Scientist: The site on this GlnR/MerR family transcription regulator from Listeriaceae mixes greasy helical side chains with acidic and basic ones. How does a minibinder cover the first kind while finding partners for the second?

Target sequence: MYRIGEFAEMTGLTKETLRYYAQIELLTPVFVEPRNKYSYYDNNSFLVARLLVYLRRFDFSIQEMLMVVHDRSLDELEEILKEKKVALRQQIVDTEAIISEIDGFLEMEE

Starting binder: SAAERLADIYGPILQDLARENPKYKGVRLKRLSDDRWVILLSYRGREMAALFEVEPDGGVSAQLLVASDDPDEPDHILLQRVRRLAQ

Colleague: The starting design lays its first helix across the target's Phe46, Leu47, Arg50, Tyr54 and Leu74, while its loops reach the target's Glu9 and Met10. All structures and outcomes here are predictions, with no measured affinities behind them. Each candidate mutates the parent, meaning the best binder so far.

Scientist: I claim that a candidate with Ala2 to Met, Ile9 to Val, Leu14 to Val and Gln63 to Glu binds about as well as the parent. True or false?

Colleague: False; it is predicted to bind far worse. In the parent, Ile9 rests on target Leu77, and Leu14 on target Phe46 and Arg50, while Ala2 and Gln63 only graze the surface. Shorter valines may leave gaps, but the candidate has no reliable placement to confirm that.

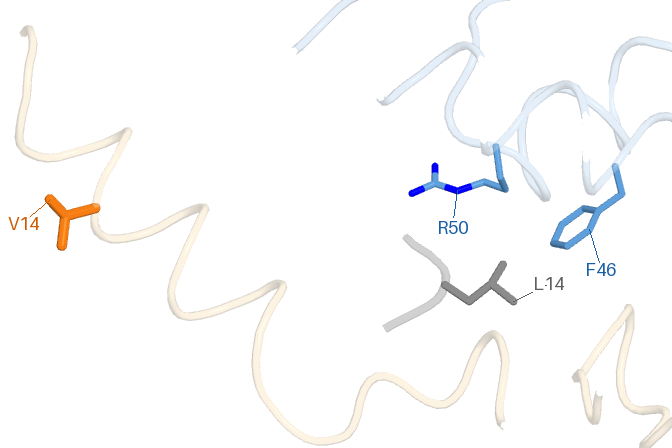
Leu14 to Val, overlaid on the parent's pose near target Phe46 and Arg50, with the old side chain gray, the new one orange and target residues blue. Dashes in these pictures mark polar contacts in a single prediction; a bond that most other predictions lack is treated as absent in the text.

Scientist: Do Leu6 to Ala, Leu17 to Phe, Leu41 to Phe and Arg44 to Ile improve or spoil binding?

Colleague: They spoil predicted binding badly. Ala6 still meets target Leu74, and Phe17 adds target Thr11, but Phe41 loses target Phe46. Ile44 cannot form arginine's salt bridge to target Glu9, and the binder's Asn21 and Lys23 also lose contacts there. Loosening around that acid may outweigh the added hydrophobic contacts.

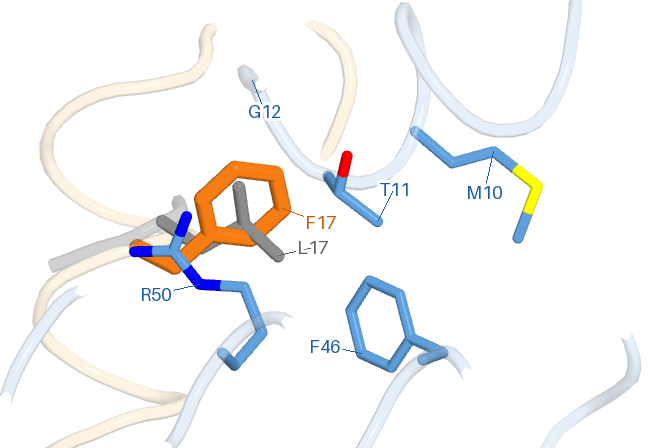
Leu17 to Phe, with target Met10, Thr11, Phe46 and Arg50.

Scientist: Would Arg5 to Asp, Pro12 to Leu and Tyr24 to Val hurt the binder's grip?

Colleague: Yes, the predicted grip is much weaker, and the docking becomes uncertain. The parent's Arg5 pairs with target Asp75 and Glu78, which would probably repel an aspartate. Valine also cannot supply Tyr24's side-chain hydrogen bond to the target's Met10 backbone. Pro12 has little contact to lose.

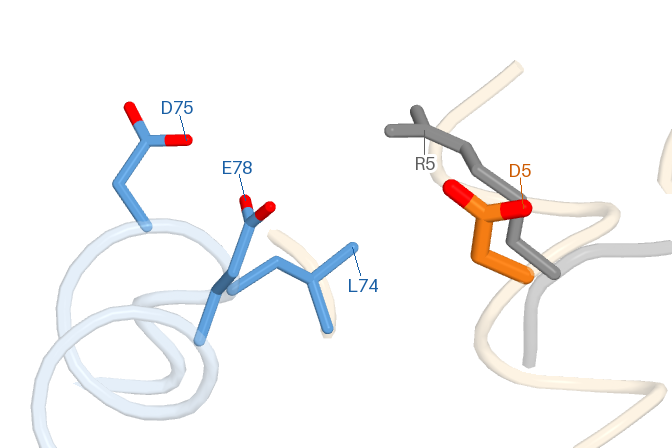
Arg5 to Asp, with target Leu74, Asp75 and Glu78.

Scientist: True or false: Ala2 to Lys, Gln63 to Arg and Arg83 to Leu would cost some binding.

Colleague: False; the candidate gains predicted binding and becomes the parent. Where Ala2 only brushed target Leu74, Lys2 forms a salt bridge with target Asp75. The binder's Arg5 releases that acid but keeps target Glu78. Arg63 remains peripheral, and Leu83 makes no lasting contact. Giving each acid its own partner may help, though no mutation is isolated.

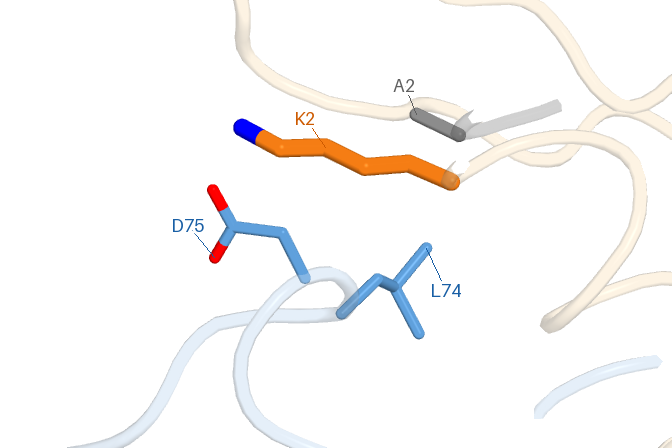
Ala2 to Lys, with target Leu74 and Asp75.

Scientist: Suppose I claim that Leu14 to Ala, Asn21 to Asp, Tyr24 to Trp and Arg46 to Lys leave binding about equal.

Colleague: False; predicted binding is far worse, with no dependable pose. Alanine removes most of the side chain touching target Phe46. Asn21 hydrogen-bonds to the backbone of target Glu9, so aspartate would put like charges close together. The other mutations could disturb Tyr24's hold on target Met10 and Arg46's salt bridge to target Glu6.

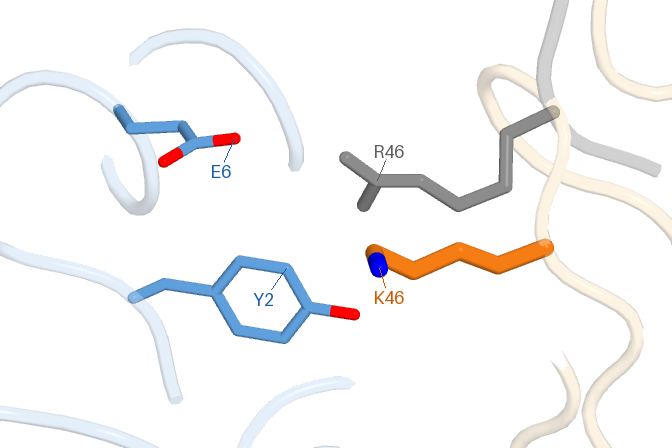
Arg46 to Lys, with target Tyr2 and Glu6.

Scientist: Which way do Arg5 to Trp, Ile13 to Phe, Arg44 to His and Val60 to Ala push binding?

Colleague: Steeply down, in the prediction. The parent's arginines pair with target Glu78 and Glu9, and neither replacement is reliably positive. A rigid ring may fit poorly where Ile13 meets target Arg50 and Tyr54, and alanine offers target Leu74 less surface than Val60 does. The new pose is too uncertain to separate these explanations.

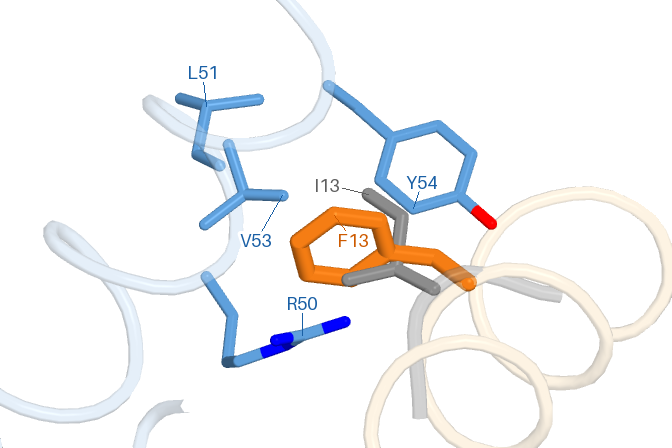
Ile13 to Phe, overlaid on the parent's pose near target Arg50, Leu51 and Tyr54.

Scientist: Would Tyr10 to His, Leu17 to Ile and Tyr43 to Asn weaken the hold?

Colleague: Yes, severely in the model, which finds no convincing arrangement. The parent's Tyr10 lies against target Leu47 and hydrogen-bonds to its backbone; Tyr43 touches target Met10 and bonds to target Glu9. Shorter replacements may not reach. Isoleucine also branches earlier than Leu17, which fits against target Met10, Phe46 and Arg50.

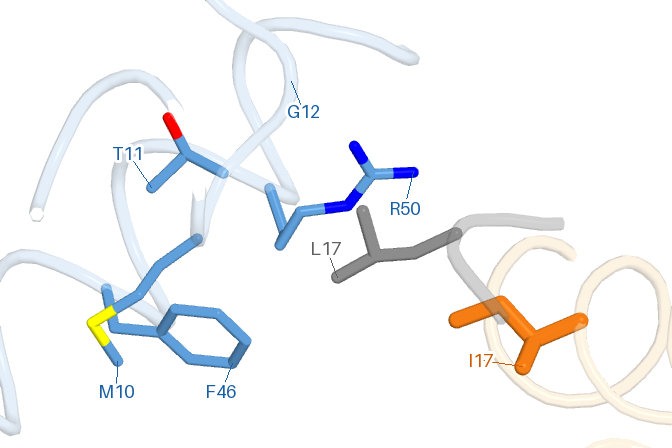
Leu17 to Ile, overlaid on the parent's pose near target Met10, Phe46 and Arg50.

Scientist: True or false: binding is lost with Ile9 to Val, Tyr10 to Phe, Ile13 to Tyr and Arg44 to Tyr.

Colleague: True, predicted binding falls sharply, and the placement is unresolved. Phe10 lacks the hydroxyl for bonding to target Leu47, and Tyr44 lacks the charge for target Glu9. Val9 trims a side chain that touches target Leu77, Glu78 and Leu81, while Tyr13 may crowd target Arg50 and Tyr54.

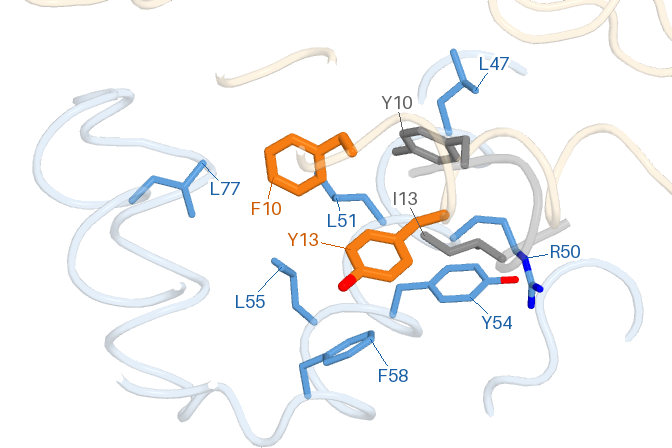
Ile13 to Tyr and Tyr10 to Phe, with target Leu47, Arg50, Leu51 and Tyr54.

Scientist: My claim is that a candidate with Gly11 to Phe, Ile13 to Met, Glu47 to Pro and Glu73 to Asp matches the parent.

Colleague: False; it is predicted to bind better and takes over as parent. Met13 keeps the backbone hydrogen bond to target Arg50 and the contact with target Tyr54, while its side chain trades target Arg50 for Leu51. A flexible chain may suit that pocket. The other mutated residues make no persistent target contact, but they could shape the fold, so the credit stays with the group.

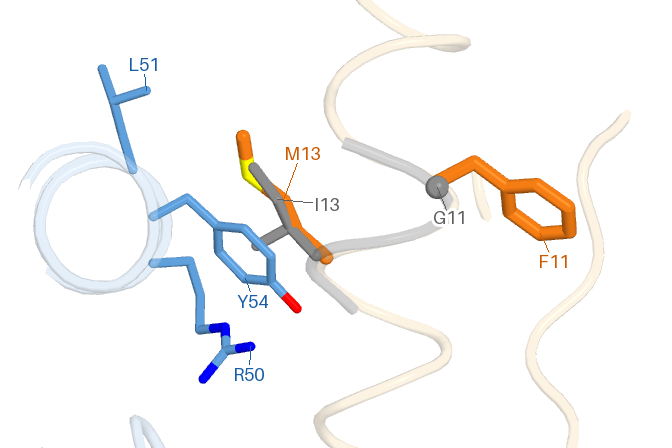
Ile13 to Met and Gly11 to Phe, with target Arg50, Leu51 and Tyr54.

Scientist: Do Arg46 to Trp, Ala50 to Arg and Leu64 to Met tend to help or harm?

Colleague: They harm predicted binding greatly. Arg50 on the binder reaches target Phe46 and Leu47, where alanine hardly made contact, possibly forcing a charge against a greasy patch. Met64 keeps target Phe46 but loses leucine's contacts with target Asn43 and Leu47. Trp46 stays clear of the interface.

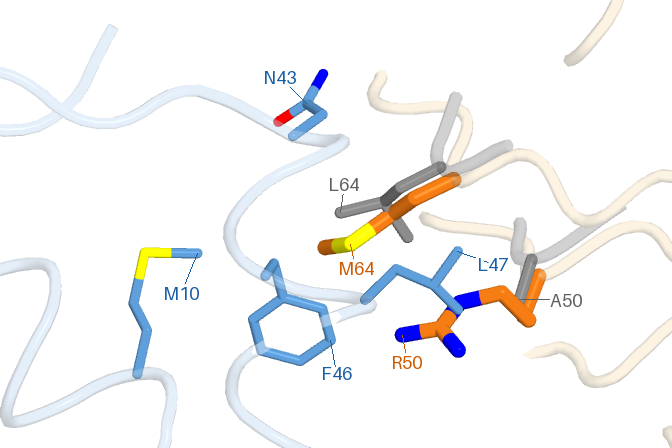
Leu64 to Met and Ala50 to Arg, with target Asn43, Phe46 and Leu47.

Scientist: Would the grip suffer from Ile9 to Gly, Leu14 to Gln, Arg46 to Glu and Val66 to Ile?

Colleague: Yes, heavily by prediction, and no trustworthy pose emerges. Glycine removes the side chain covering target Leu77 and Leu81 and tends to loosen helices. Glutamine puts a polar group where Leu14 meets target Phe46. Any effect of enlarging Val66 beside target Asn43, or reversing the binder's charge at 46, is unclear.

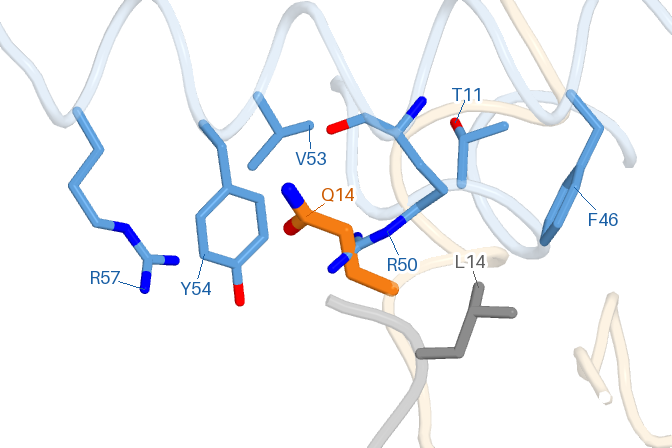
Leu14 to Gln, overlaid on the parent's pose near target Phe46, Arg50 and Tyr54.

Scientist: True or false: Tyr10 to Met, Asp16 to Tyr and Lys23 to Arg would sacrifice binding.

Colleague: True, the predicted loss is large. Met10 on the binder touches target Leu47 and Leu51 but drops tyrosine's hydrogen bond. Tyr16 hydrogen-bonds to target Arg57, yet gives up aspartate's salt bridge there and its bond to target Tyr54. Arg23 preserves the pairing with target Glu9, making the other mutations likelier culprits.

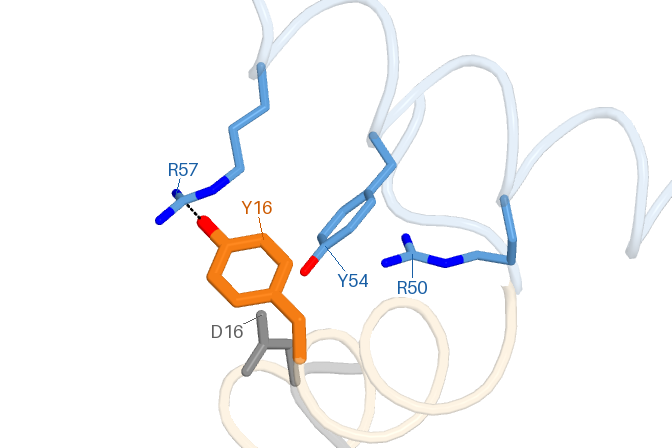
Asp16 to Tyr, with target Arg50, Tyr54 and Arg57.

Scientist: I claim that Tyr24 to Met, Gly59 to Gln and Ser61 to Gly leave binding about equal.

Colleague: True, the predictions are about level, and the parent stays. Met24 loses the hydrogen bond to target Met10 but still touches it and adds target Phe46. Gln59 now rests against target Asp75, while position 61 remains marginal. The added contacts may offset the lost bond.

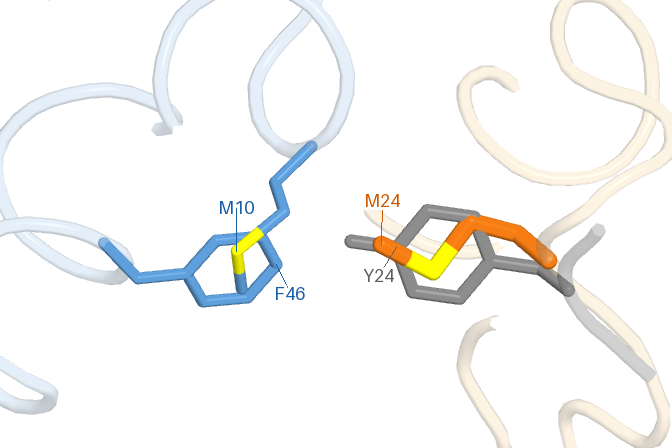
Tyr24 to Met, with target Met10 and Phe46.

Scientist: Do Ala50 to Phe, Ser61 to Asn and Arg63 to Lys improve or spoil things?

Colleague: They spoil predicted binding, though less drastically than the earlier losses. Phe50 gains target Phe46 and Leu47, but the binder's Leu14 loses target Phe46 and Val66 loses target Asn43. Extra bulk may displace existing contacts. Positions 61 and 63 contribute little direct contact before or after.

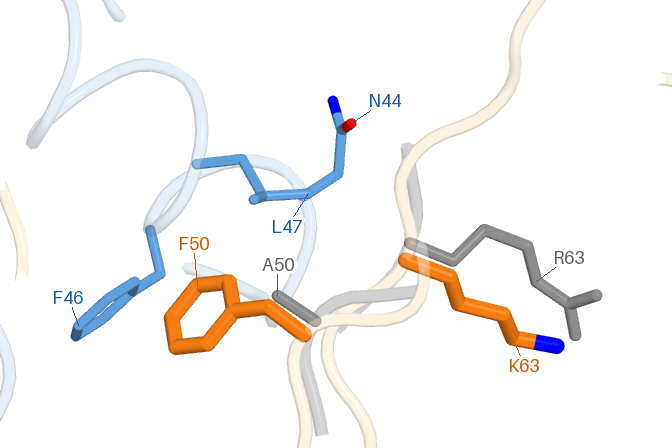
Ala50 to Phe and Arg63 to Lys, with target Asn44, Phe46 and Leu47.

Scientist: Would Tyr10 to Asn, Ala62 to Gly, Arg63 to Lys and Leu64 to Phe hurt the grip?

Colleague: Yes, it is predicted to weaken greatly. Asn10 no longer holds target Leu47, and the binder's Met13 slips off target Leu51. Phe64 retains leucine's partners, while Gly62 and Lys63 only skim the target. Losing the tyrosine seems the likeliest cause.

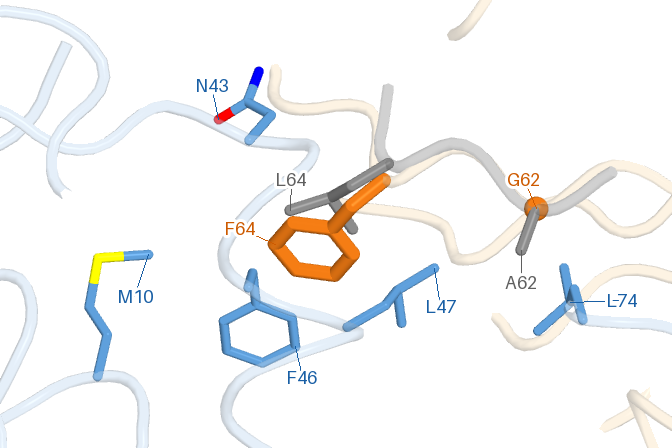
Leu64 to Phe and Ala62 to Gly, with target Asn43, Phe46, Leu47 and Leu74.

Scientist: True or false: Leu6 to Phe, Tyr10 to Trp and Arg44 to Asn would cost binding.

Colleague: True, predicted binding drops, without collapsing. Phe6 spreads from target Leu74 onto Asp75 and Leu77, and Trp10 covers target Leu47 and Leu51. However, tyrosine's hydrogen bond disappears, as do the salt bridges from Arg44 to target Glu9 and Lys2 to target Asp75. Broader rings apparently do not repay those losses.

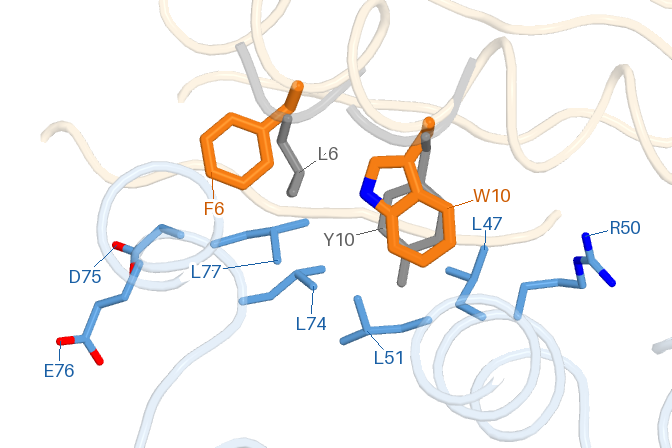
Tyr10 to Trp and Leu6 to Phe, with target Leu47, Leu51, Leu74 and Leu77.

Scientist: Which design comes out best overall?

Colleague: The one combining Ala2 to Lys, Gln63 to Arg and Arg83 to Leu with Gly11 to Phe, Ile13 to Met, Glu47 to Pro and Glu73 to Asp. It is predicted to bind far better than the starting design, with a confidently modelled interface.

Final binder: SKAERLADIYFPMLQDLARENPKYKGVRLKRLSDDRWVILLSYRGRPMAALFEVEPDGGVSARLLVASDDPDDPDHILLQRVLRLAQ

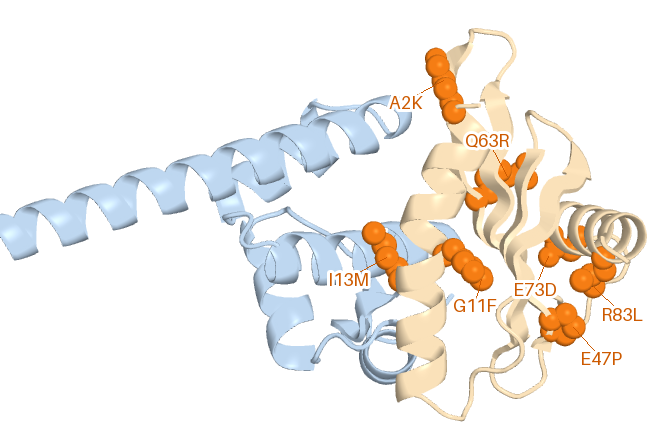
The final complex, with the target pale blue, the binder pale orange and side chains that differ from the start as orange spheres.

Scientist: What does this target want from a binder?

Colleague: The predictions favor a hydrophobic face on the first helix: Leu6 and Ile9 against target Leu74, Leu77 and Leu81, flexible Met13 against target Leu51 and Tyr54, and Leu14 and Leu17 over target Phe46, supported by Leu64 from the sheet. Every candidate replacing the binder's Tyr10 fares worse, suggesting that target Leu47 suits a ring with a hydroxyl.

Around that face, they favor complementary charges: Lys2 and Arg5 for target Asp75 and Glu78, Lys23 and Arg44 for target Glu9, and Asp16 for target Arg57. The binder's Asn21 and Tyr43 add hydrogen bonds to target Glu9, and position 24 appears to accept tyrosine or methionine.

On the binder, they argue against shrinking positions 9 and 14, putting rings at 13, enlarging Ala50, or trading salt bridges for bulk. Because the mutations come in groups, each single-position preference remains an inference.